# Side-chain edits in a nanobody against an ABM domain-containing protein

The target was an ABM domain-containing protein.

Target sequence: MTVPVVAIFVSKPGKEETLEQLFRGVIEKTHAEEGCIIYQLNRDSENPRRFVWTEEWESRDLLQKHLQSAHIIHLFSELPKYIETSDVMVLDKLAGGQAK

Starting nanobody, numbered sequentially along the chain: EVQLLESGGGEVQPGGSLRLSCAASGFTFSKHLMSWYRQAPGKQREWVSTITSGGGTLYAESVKGRFTISRDNAKNTLYLQMSSLRAEDTAVYYCATIPSINDLSTGAPFFYWGQGTLVTVKP

Here is the predicted structure of the unmutated complex.
Amino acid sequence: MTVPVVAIFVSKPGKEETLEQLFRGVIEKTHAEEGCIIYQLNRDSENPRRFVWTEEWESRDLLQKHLQSAHIIHLFSELPKYIETSDVMVLDKLAGGQAK
Amino acid sequence: EVQLLESGGGEVQPGGSLRLSCAASGFTFSKHLMSWYRQAPGKQREWVSTITSGGGTLYAESVKGRFTISRDNAKNTLYLQMSSLRAEDTAVYYCATIPSINDLSTGAPFFYWGQGTLVTVKP
């Protein structure tokens, strides 16, 4: 069963644009990774500092491999400069999925 | 609970050496990447080095060739061997990790930080 992830990052005030560019910089390489099903960057439409990743991975092992990839390690090396808070949720699928 | 405890900081002359240690508990250490960060007074925290669970290493340009990150999975300990120290290396050094997703509970912090250990390179 595939693994959904929601990751929420709130930027420091005035760092929204820089944080977005850092996040955009990992999308193409992440889409090329084994096991990446969905990797979508979103922003809270009512709070321009709140970014939300909606992700889906084939397995927890492939998600763990993603978290240790070079492009993600580089992102993590920069994140403390630009984020105020973070919250990462690794989820279990219950019901739903693609509409028919 | 995840705990990270740094040690090995101190005062040293320029060109000197120190070895930092980080004792880890509360997670399966061998499955996690581990990092060192540092923060000089009045400056932002900056990345120093990362070691992956498989032993791959990465370094900030400012420390390449002078610092060596290593880990001992049997002792749940992360190390930073610092040599050729310079005044600009003066900072509080922090150990950090992202817990394995197999050990991560919903709502847990994404980054875990230690309390830090001070390194002072005297003029």

All structures and outcomes here were predicted by computation, and none was measured in an experiment.

## Mutant 1: F111P

Phe111, in the binder's CDR3, lay against the target's Phe76, Leu79 and Ile83. The edit replaced it with proline.

The mutant ranked worse than the starting design, which remained the incumbent. No reliable pose emerged, so its contacts were unknown. Proline probably covered too little of this hydrophobic patch, and it may also have constrained the loop's backbone.

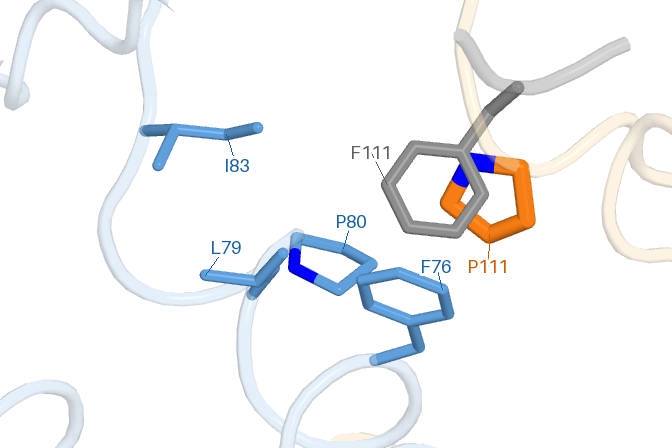
F111P beside target Phe76, Leu79, Pro80 and Ile83, with the old side chain in gray, the new one in orange and target residues in blue. Only one of the repeated predictions is pictured each time, with dashes for its possible hydrogen bonds; the text counts only contacts that most of the models share.

## Mutant 2: I101V

Ile101 in CDR3 touched target Arg60, Leu63, Leu67 and Val90, and its backbone hydrogen-bonded to Arg60 and Gln64. The edit shortened it by one carbon, to valine.

This mutant was predicted to bind better and became the incumbent. Val101 rested against target Arg60, Leu63, Gln64 and Val90, keeping the backbone bond to Gln64 but giving up the bond to Arg60 and the Leu67 contact. The smaller branched side chain may have sat more comfortably against the helix, although the contacts alone did not explain the gain.

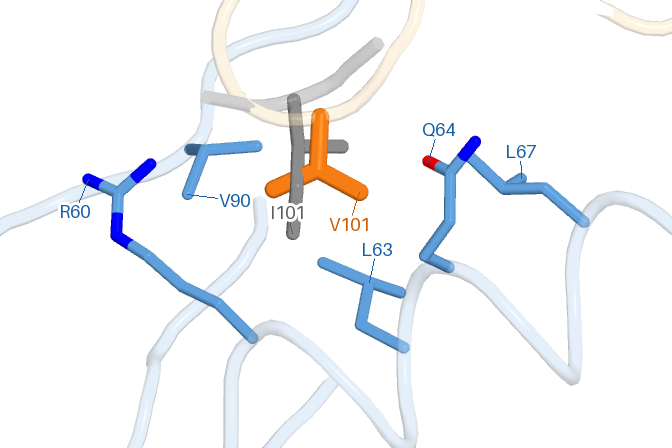
I101V with target Arg60, Leu63, Gln64, Leu67 and Val90.

## Mutant 3: F111I

In the incumbent, binder Phe111 contacted target Phe76, Leu79, Pro80 and Ile83. Here it became isoleucine, which is hydrophobic but has no ring.

Predicted affinity was far lower, and the edit was dropped. The complex could not be modelled with confidence. Taken with the proline result, this suggested that the patch needed the reach and broad face of an aromatic ring.

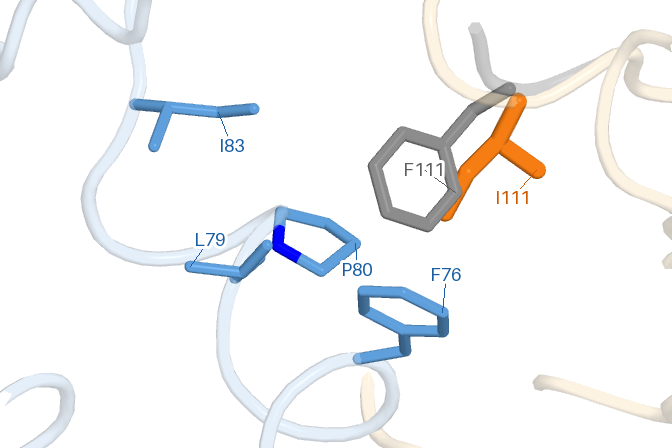
F111I laid onto the earlier design's pose, with target Phe76, Leu79, Pro80 and Ile83.

## Mutant 4: T106S

Thr106 in CDR3 only grazed Asp87 and Met89 on a target strand. Changing it to serine removed a methyl group and kept the hydroxyl.

The mutant ranked better, making I101V+T106S the incumbent. Ser106 hydrogen-bonded to target Asp87 and lay against Met89, while binder Tyr37 lost contact with target Pro80. Without the methyl group, the hydroxyl was probably freer to turn toward the carboxylate.

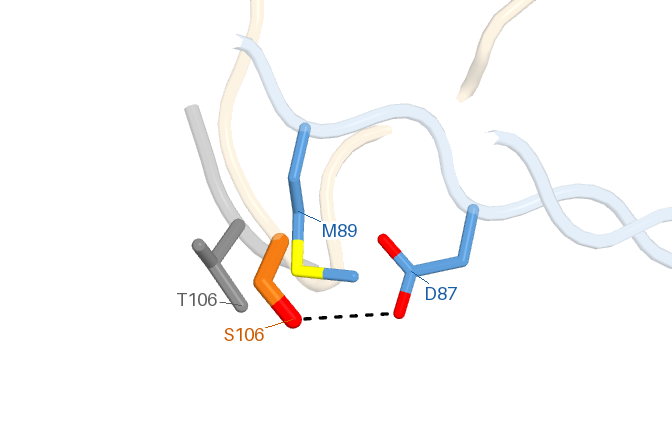
T106S with target Asp87 and Met89.

## Mutant 5: F110K

The ring of CDR3 Phe110 sat against target Phe76 and Val88, spanning a helix and a strand. The edit put lysine in its place.

This mutant was predicted to bind far worse, so phenylalanine stayed. There was no trustworthy pose to inspect. A likely cause was the exchange of a nonpolar ring for a flexible, charged side chain, which is costly to bury among hydrophobic residues.

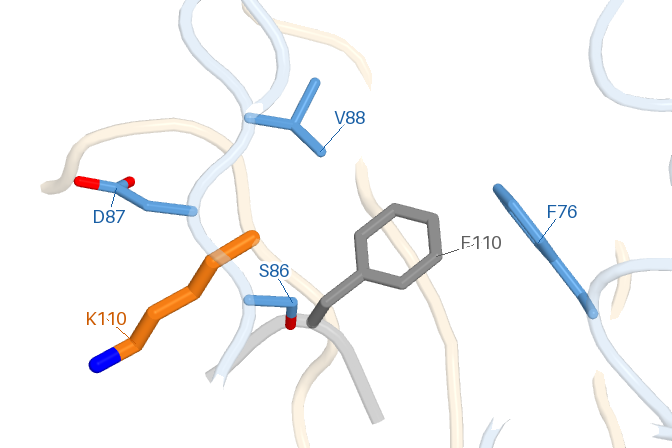
F110K with target Phe76, Ser86, Asp87 and Val88.

## Mutant 6: T52L

Thr52 in CDR2 touched target Gln68. It was changed to the larger, nonpolar leucine.

The mutant ranked far worse than the incumbent and was set aside. Leu52 reached target Ile73 as well as Gln68, and binder Phe110 gained contacts with target Phe9 and Ser86. However, the hydrogen bonds from binder Lys31 to target Gln64 and from binder Ser106 to target Asp87 disappeared. The extra bulk may have shifted the whole nanobody, adding packing at the expense of distant polar contacts.

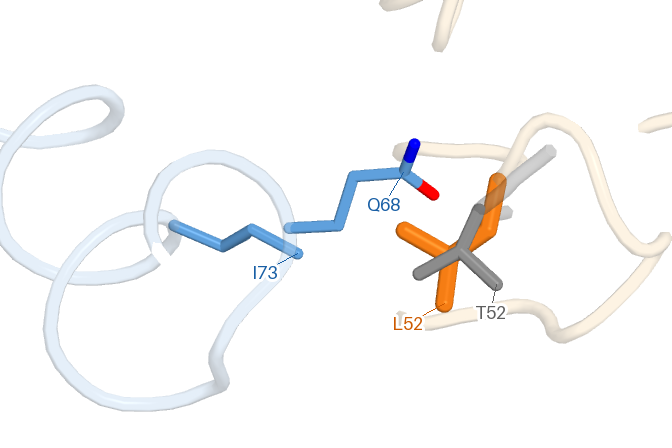
T52L with target Gln68 and Ile73.

## Mutant 7: L104I

Leu104 in CDR3 rested on target Val88 and Val90. The edit to isoleucine kept its size but moved the branch point nearer the backbone.

Predicted affinity was higher, and I101V+L104I+T106S became the incumbent. Ile104 contacted target Met89 as well as Val88 and Val90, although binder Val101 no longer reached Val90. The new shape seemed to follow the strand's surface more closely.

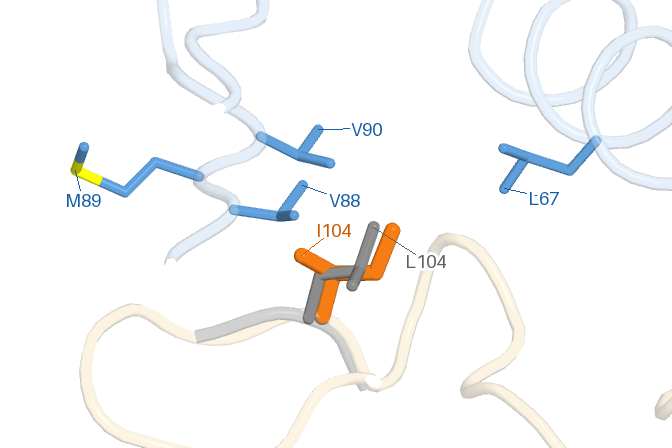
L104I with target Leu67, Val88, Met89 and Val90.

## Mutant 8: I104V

Binder Ile104, lying along target Val88, Met89 and Val90, was next trimmed to valine.

The mutant was predicted to bind far worse, and isoleucine was retained. Val104 touched only Val88. Contacts elsewhere were both gained and lost, with binder Leu33 leaving target Ile73, for example. Branching near the backbone was apparently not enough, and the side chain also needed the length to cover the strand. The same substitution had therefore had opposite effects at binder positions 101 and 104.

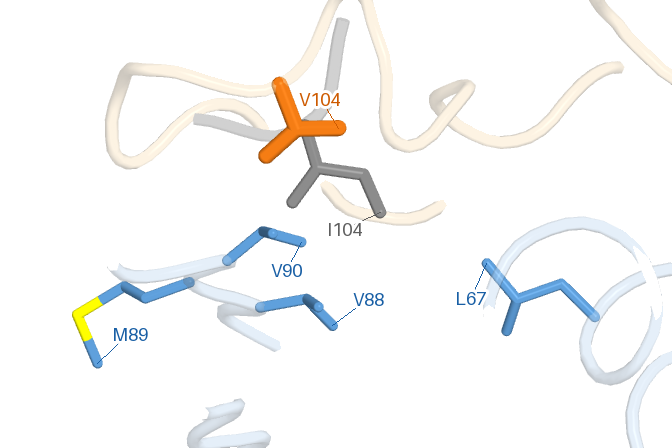
I104V with target Leu67, Val88, Met89 and Val90.

## Mutant 9: K31R

Lys31 in CDR1 made backbone hydrogen bonds to target Gln64 and Gln68. It was exchanged for arginine, another long, positive residue.

The ranking was about the same, and the incumbent stood. Arg31 made the same bonds. Because these came from the main chain, the choice between the two side chains probably mattered little.

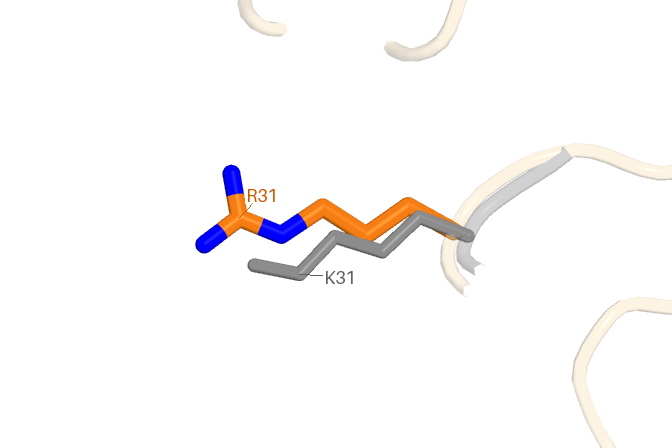
K31R, with no target residue near enough to be drawn.

## Mutant 10: L33P

Leu33 in CDR1 leaned on target Gln68 and Ile73. The edit introduced proline.

Predicted affinity was far lower, so leucine stayed. Pro33 still touched Gln68 but not Ile73, and nearby binder Lys31 lost its backbone bond to target Gln68. Proline probably both shortened the hydrophobic reach and altered the backbone that presented this bond.

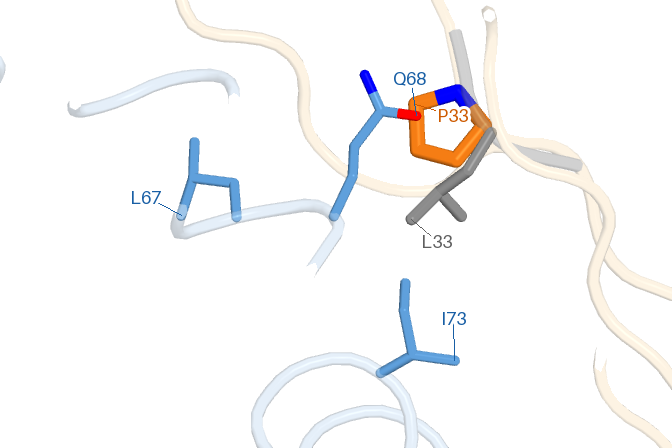
L33P with target Leu67, Gln68 and Ile73.

## Mutant 11: T50S

Thr50 in CDR2 contacted target Ile73. The edit to serine removed its methyl group.

This mutant was predicted to bind about as well as the incumbent and was not adopted. Ser50 only brushed Ile73. The contact seemed to contribute little, perhaps because binder Leu33 also covered that residue.

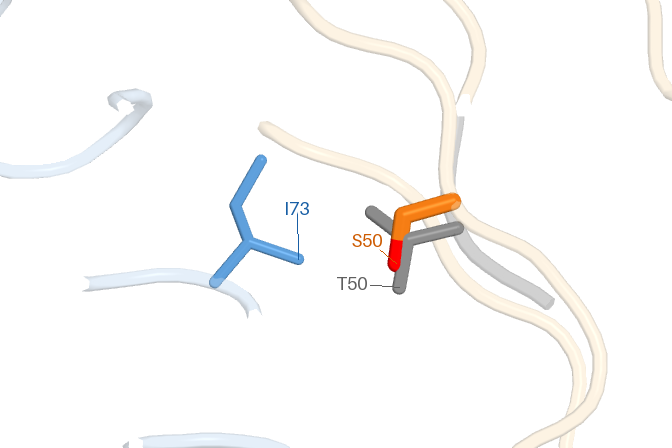
T50S with target Ile73.

## Mutant 12: S105A

Ser105 in CDR3 made only glancing contact with target Asp87 and Val88. Changing it to alanine removed its hydroxyl.

The mutant ranked far worse and was discarded. Ala105 lay against target Val90, while binder Ser106 and Gly107 lost their hydrogen bonds to target Asp87, and Ser106 also left Met89. This suggested that the loop had settled differently along the strand, though the contacts did not reveal why alanine would cause that.

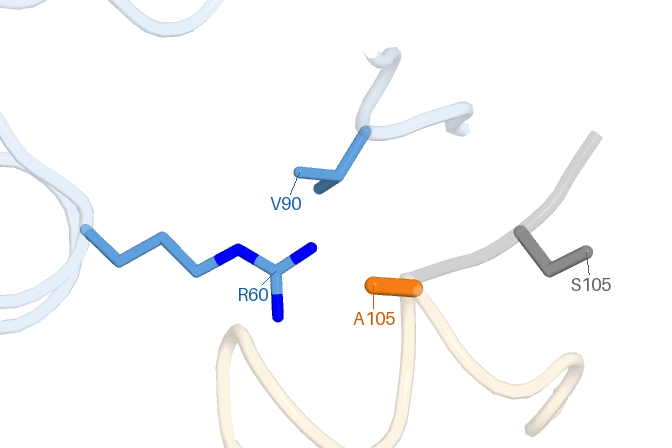
S105A with the old binder laid onto the new pose, beside target Arg60 and Val90.

## Mutant 13: L33Y

Binder Leu33, in contact with target Gln68 and Ile73, was this time replaced by tyrosine.

The mutant was predicted to bind far worse, leaving the incumbent in place. Tyr33 kept the same partners, but binder Thr52, Leu58 and Phe111 parted from target Gln68, Ala70 and Pro80, respectively, while binder Tyr37 gained Pro80. The large ring may have nudged the binder out of position. Together with proline, it pointed to a site best fitted by leucine's size and shape.

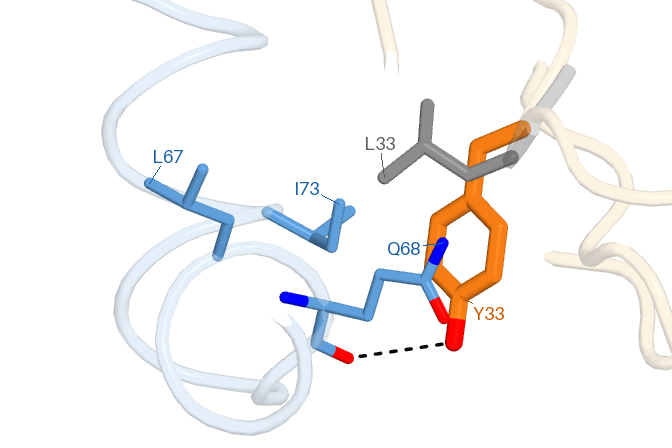
L33Y with target Leu67, Gln68 and Ile73.

## Mutant 14: G107K

Gly107 in CDR3 hydrogen-bonded through its backbone to target Asp87. The edit placed a lysine near that acidic residue.

Predicted affinity was far lower, and glycine was kept. Lys107 lay on target Met89 and formed no salt bridge. The bonds from binder positions 106 and 107 to Asp87 were lost, as was the bond from binder Asn102 to target Arg60. Glycine probably allowed a close approach or backbone turn that lysine could not reproduce.

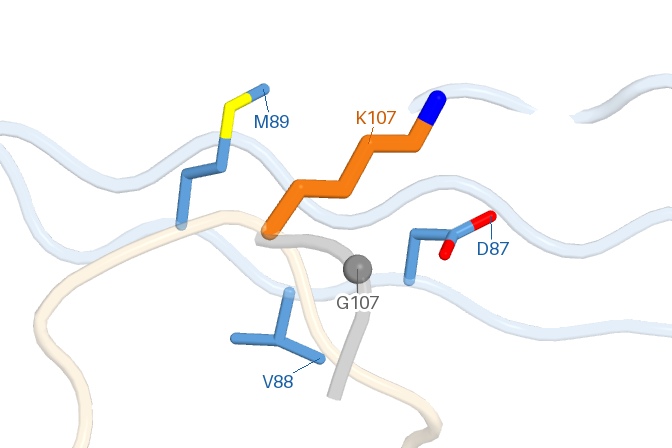
G107K with target Asp87, Val88 and Met89.

## Mutant 15: S105F

Binder Ser105, at the fringe of target Asp87 and Val88, was replaced by the bulky phenylalanine.

The mutant ranked about level with the incumbent, which was retained. Phe105 likewise only skimmed those residues, suggesting that its ring pointed mostly away from the target. Since phenylalanine also lacks a hydroxyl, losing that group could not by itself explain the alanine result.

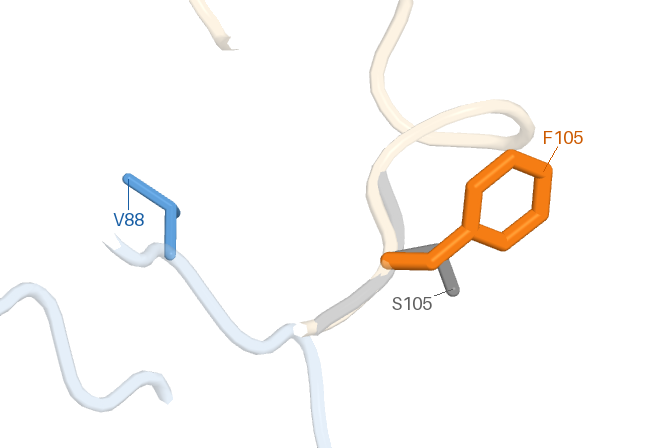
S105F with target Val88.

## Mutant 16: S105R

The same binder serine, in light contact with target Asp87 and Val88, was changed to the positively charged arginine.

Predicted affinity was essentially unchanged, and serine stayed. Arg105 grazed Val88 without pairing with Asp87, and binder Val101 regained target Val90. The position appeared to have room for very different side chains, leaving alanine an unexplained exception.

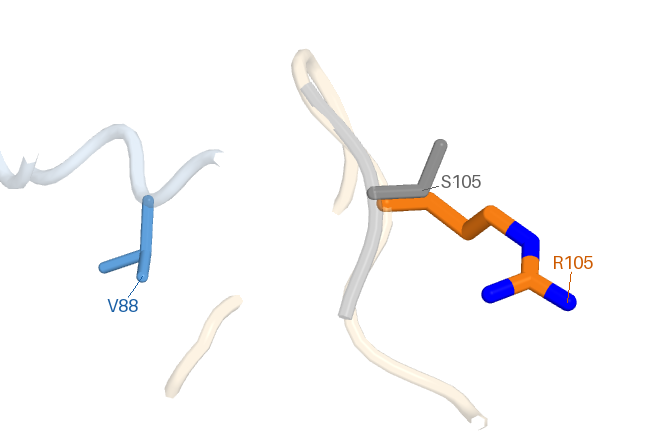
S105R with target Val88.

## Mutant 17: S100D

Ser100 in CDR3 scarcely reached target Gln64. The edit substituted the negatively charged aspartate.

This mutant ranked about the same and was not carried forward. Asp100 formed a hydrogen bond to Gln64, while binder Phe111 lost contact with target Pro80. That loss, or the cost of stripping water from a carboxylate, may have offset the new bond.

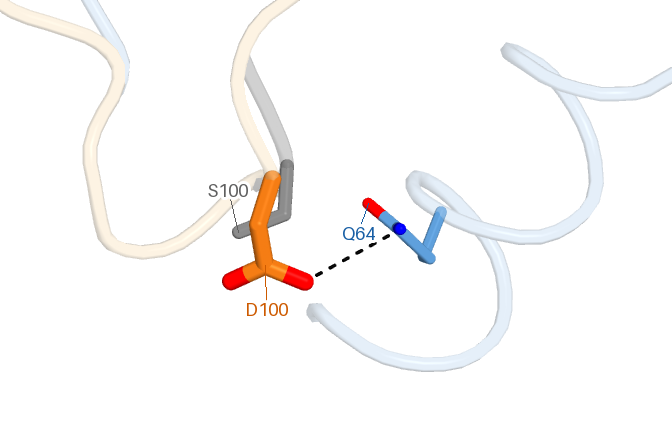
S100D with target Gln64.

## The resulting design

The overall best was I101V+L104I+T106S. With three conservative edits in CDR3, it ranked far better than the start, and its interface was predicted with confidence.

Final sequence: EVQLLESGGGEVQPGGSLRLSCAASGFTFSKHLMSWYRQAPGKQREWVSTITSGGGTLYAESVKGRFTISRDNAKNTLYLQMSSLRAEDTAVYYCATIPSVNDISSGAPFFYWGQGTLVTVKP

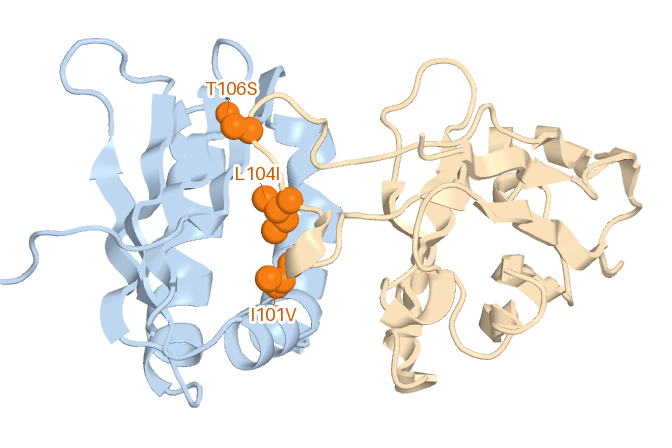
The whole final complex, with the target in pale blue, the binder in pale orange and the side chains that differ from the start as orange spheres.

## What this target wants from a binder

The predictions favored phenylalanine at binder positions 110 and 111, covering the hydrophobic surface formed by target Phe76, Leu79, Pro80, Ile83 and Val88. Along the target strand from Asp87 to Val90, they favored binder Ile104 for packing, with the small Ser106 and Gly107 supplying hydrogen bonds to Asp87.

Against the target's helical surface, the preferred binder residues were modest in size: valine at 101, leucine at 33 and threonine at 52. Binder Lys31, Ser53, Val101 and Asn102 provided hydrogen bonds to the polar stretch of target Arg60, Gln64 and Gln68. Framework Tyr37, Trp47 and Trp113 also met the target, but were never varied.

Binder positions 31, 50 and 100 tolerated the edits tried, as did 105 apart from alanine. The predictions disfavored removing the rings at 110 or 111, adding bulk at 33, 52 or 107, placing proline at 33, and shortening 104. An added contact did not raise predicted affinity when the hydrogen bonding to target Asp87 was disrupted along with it.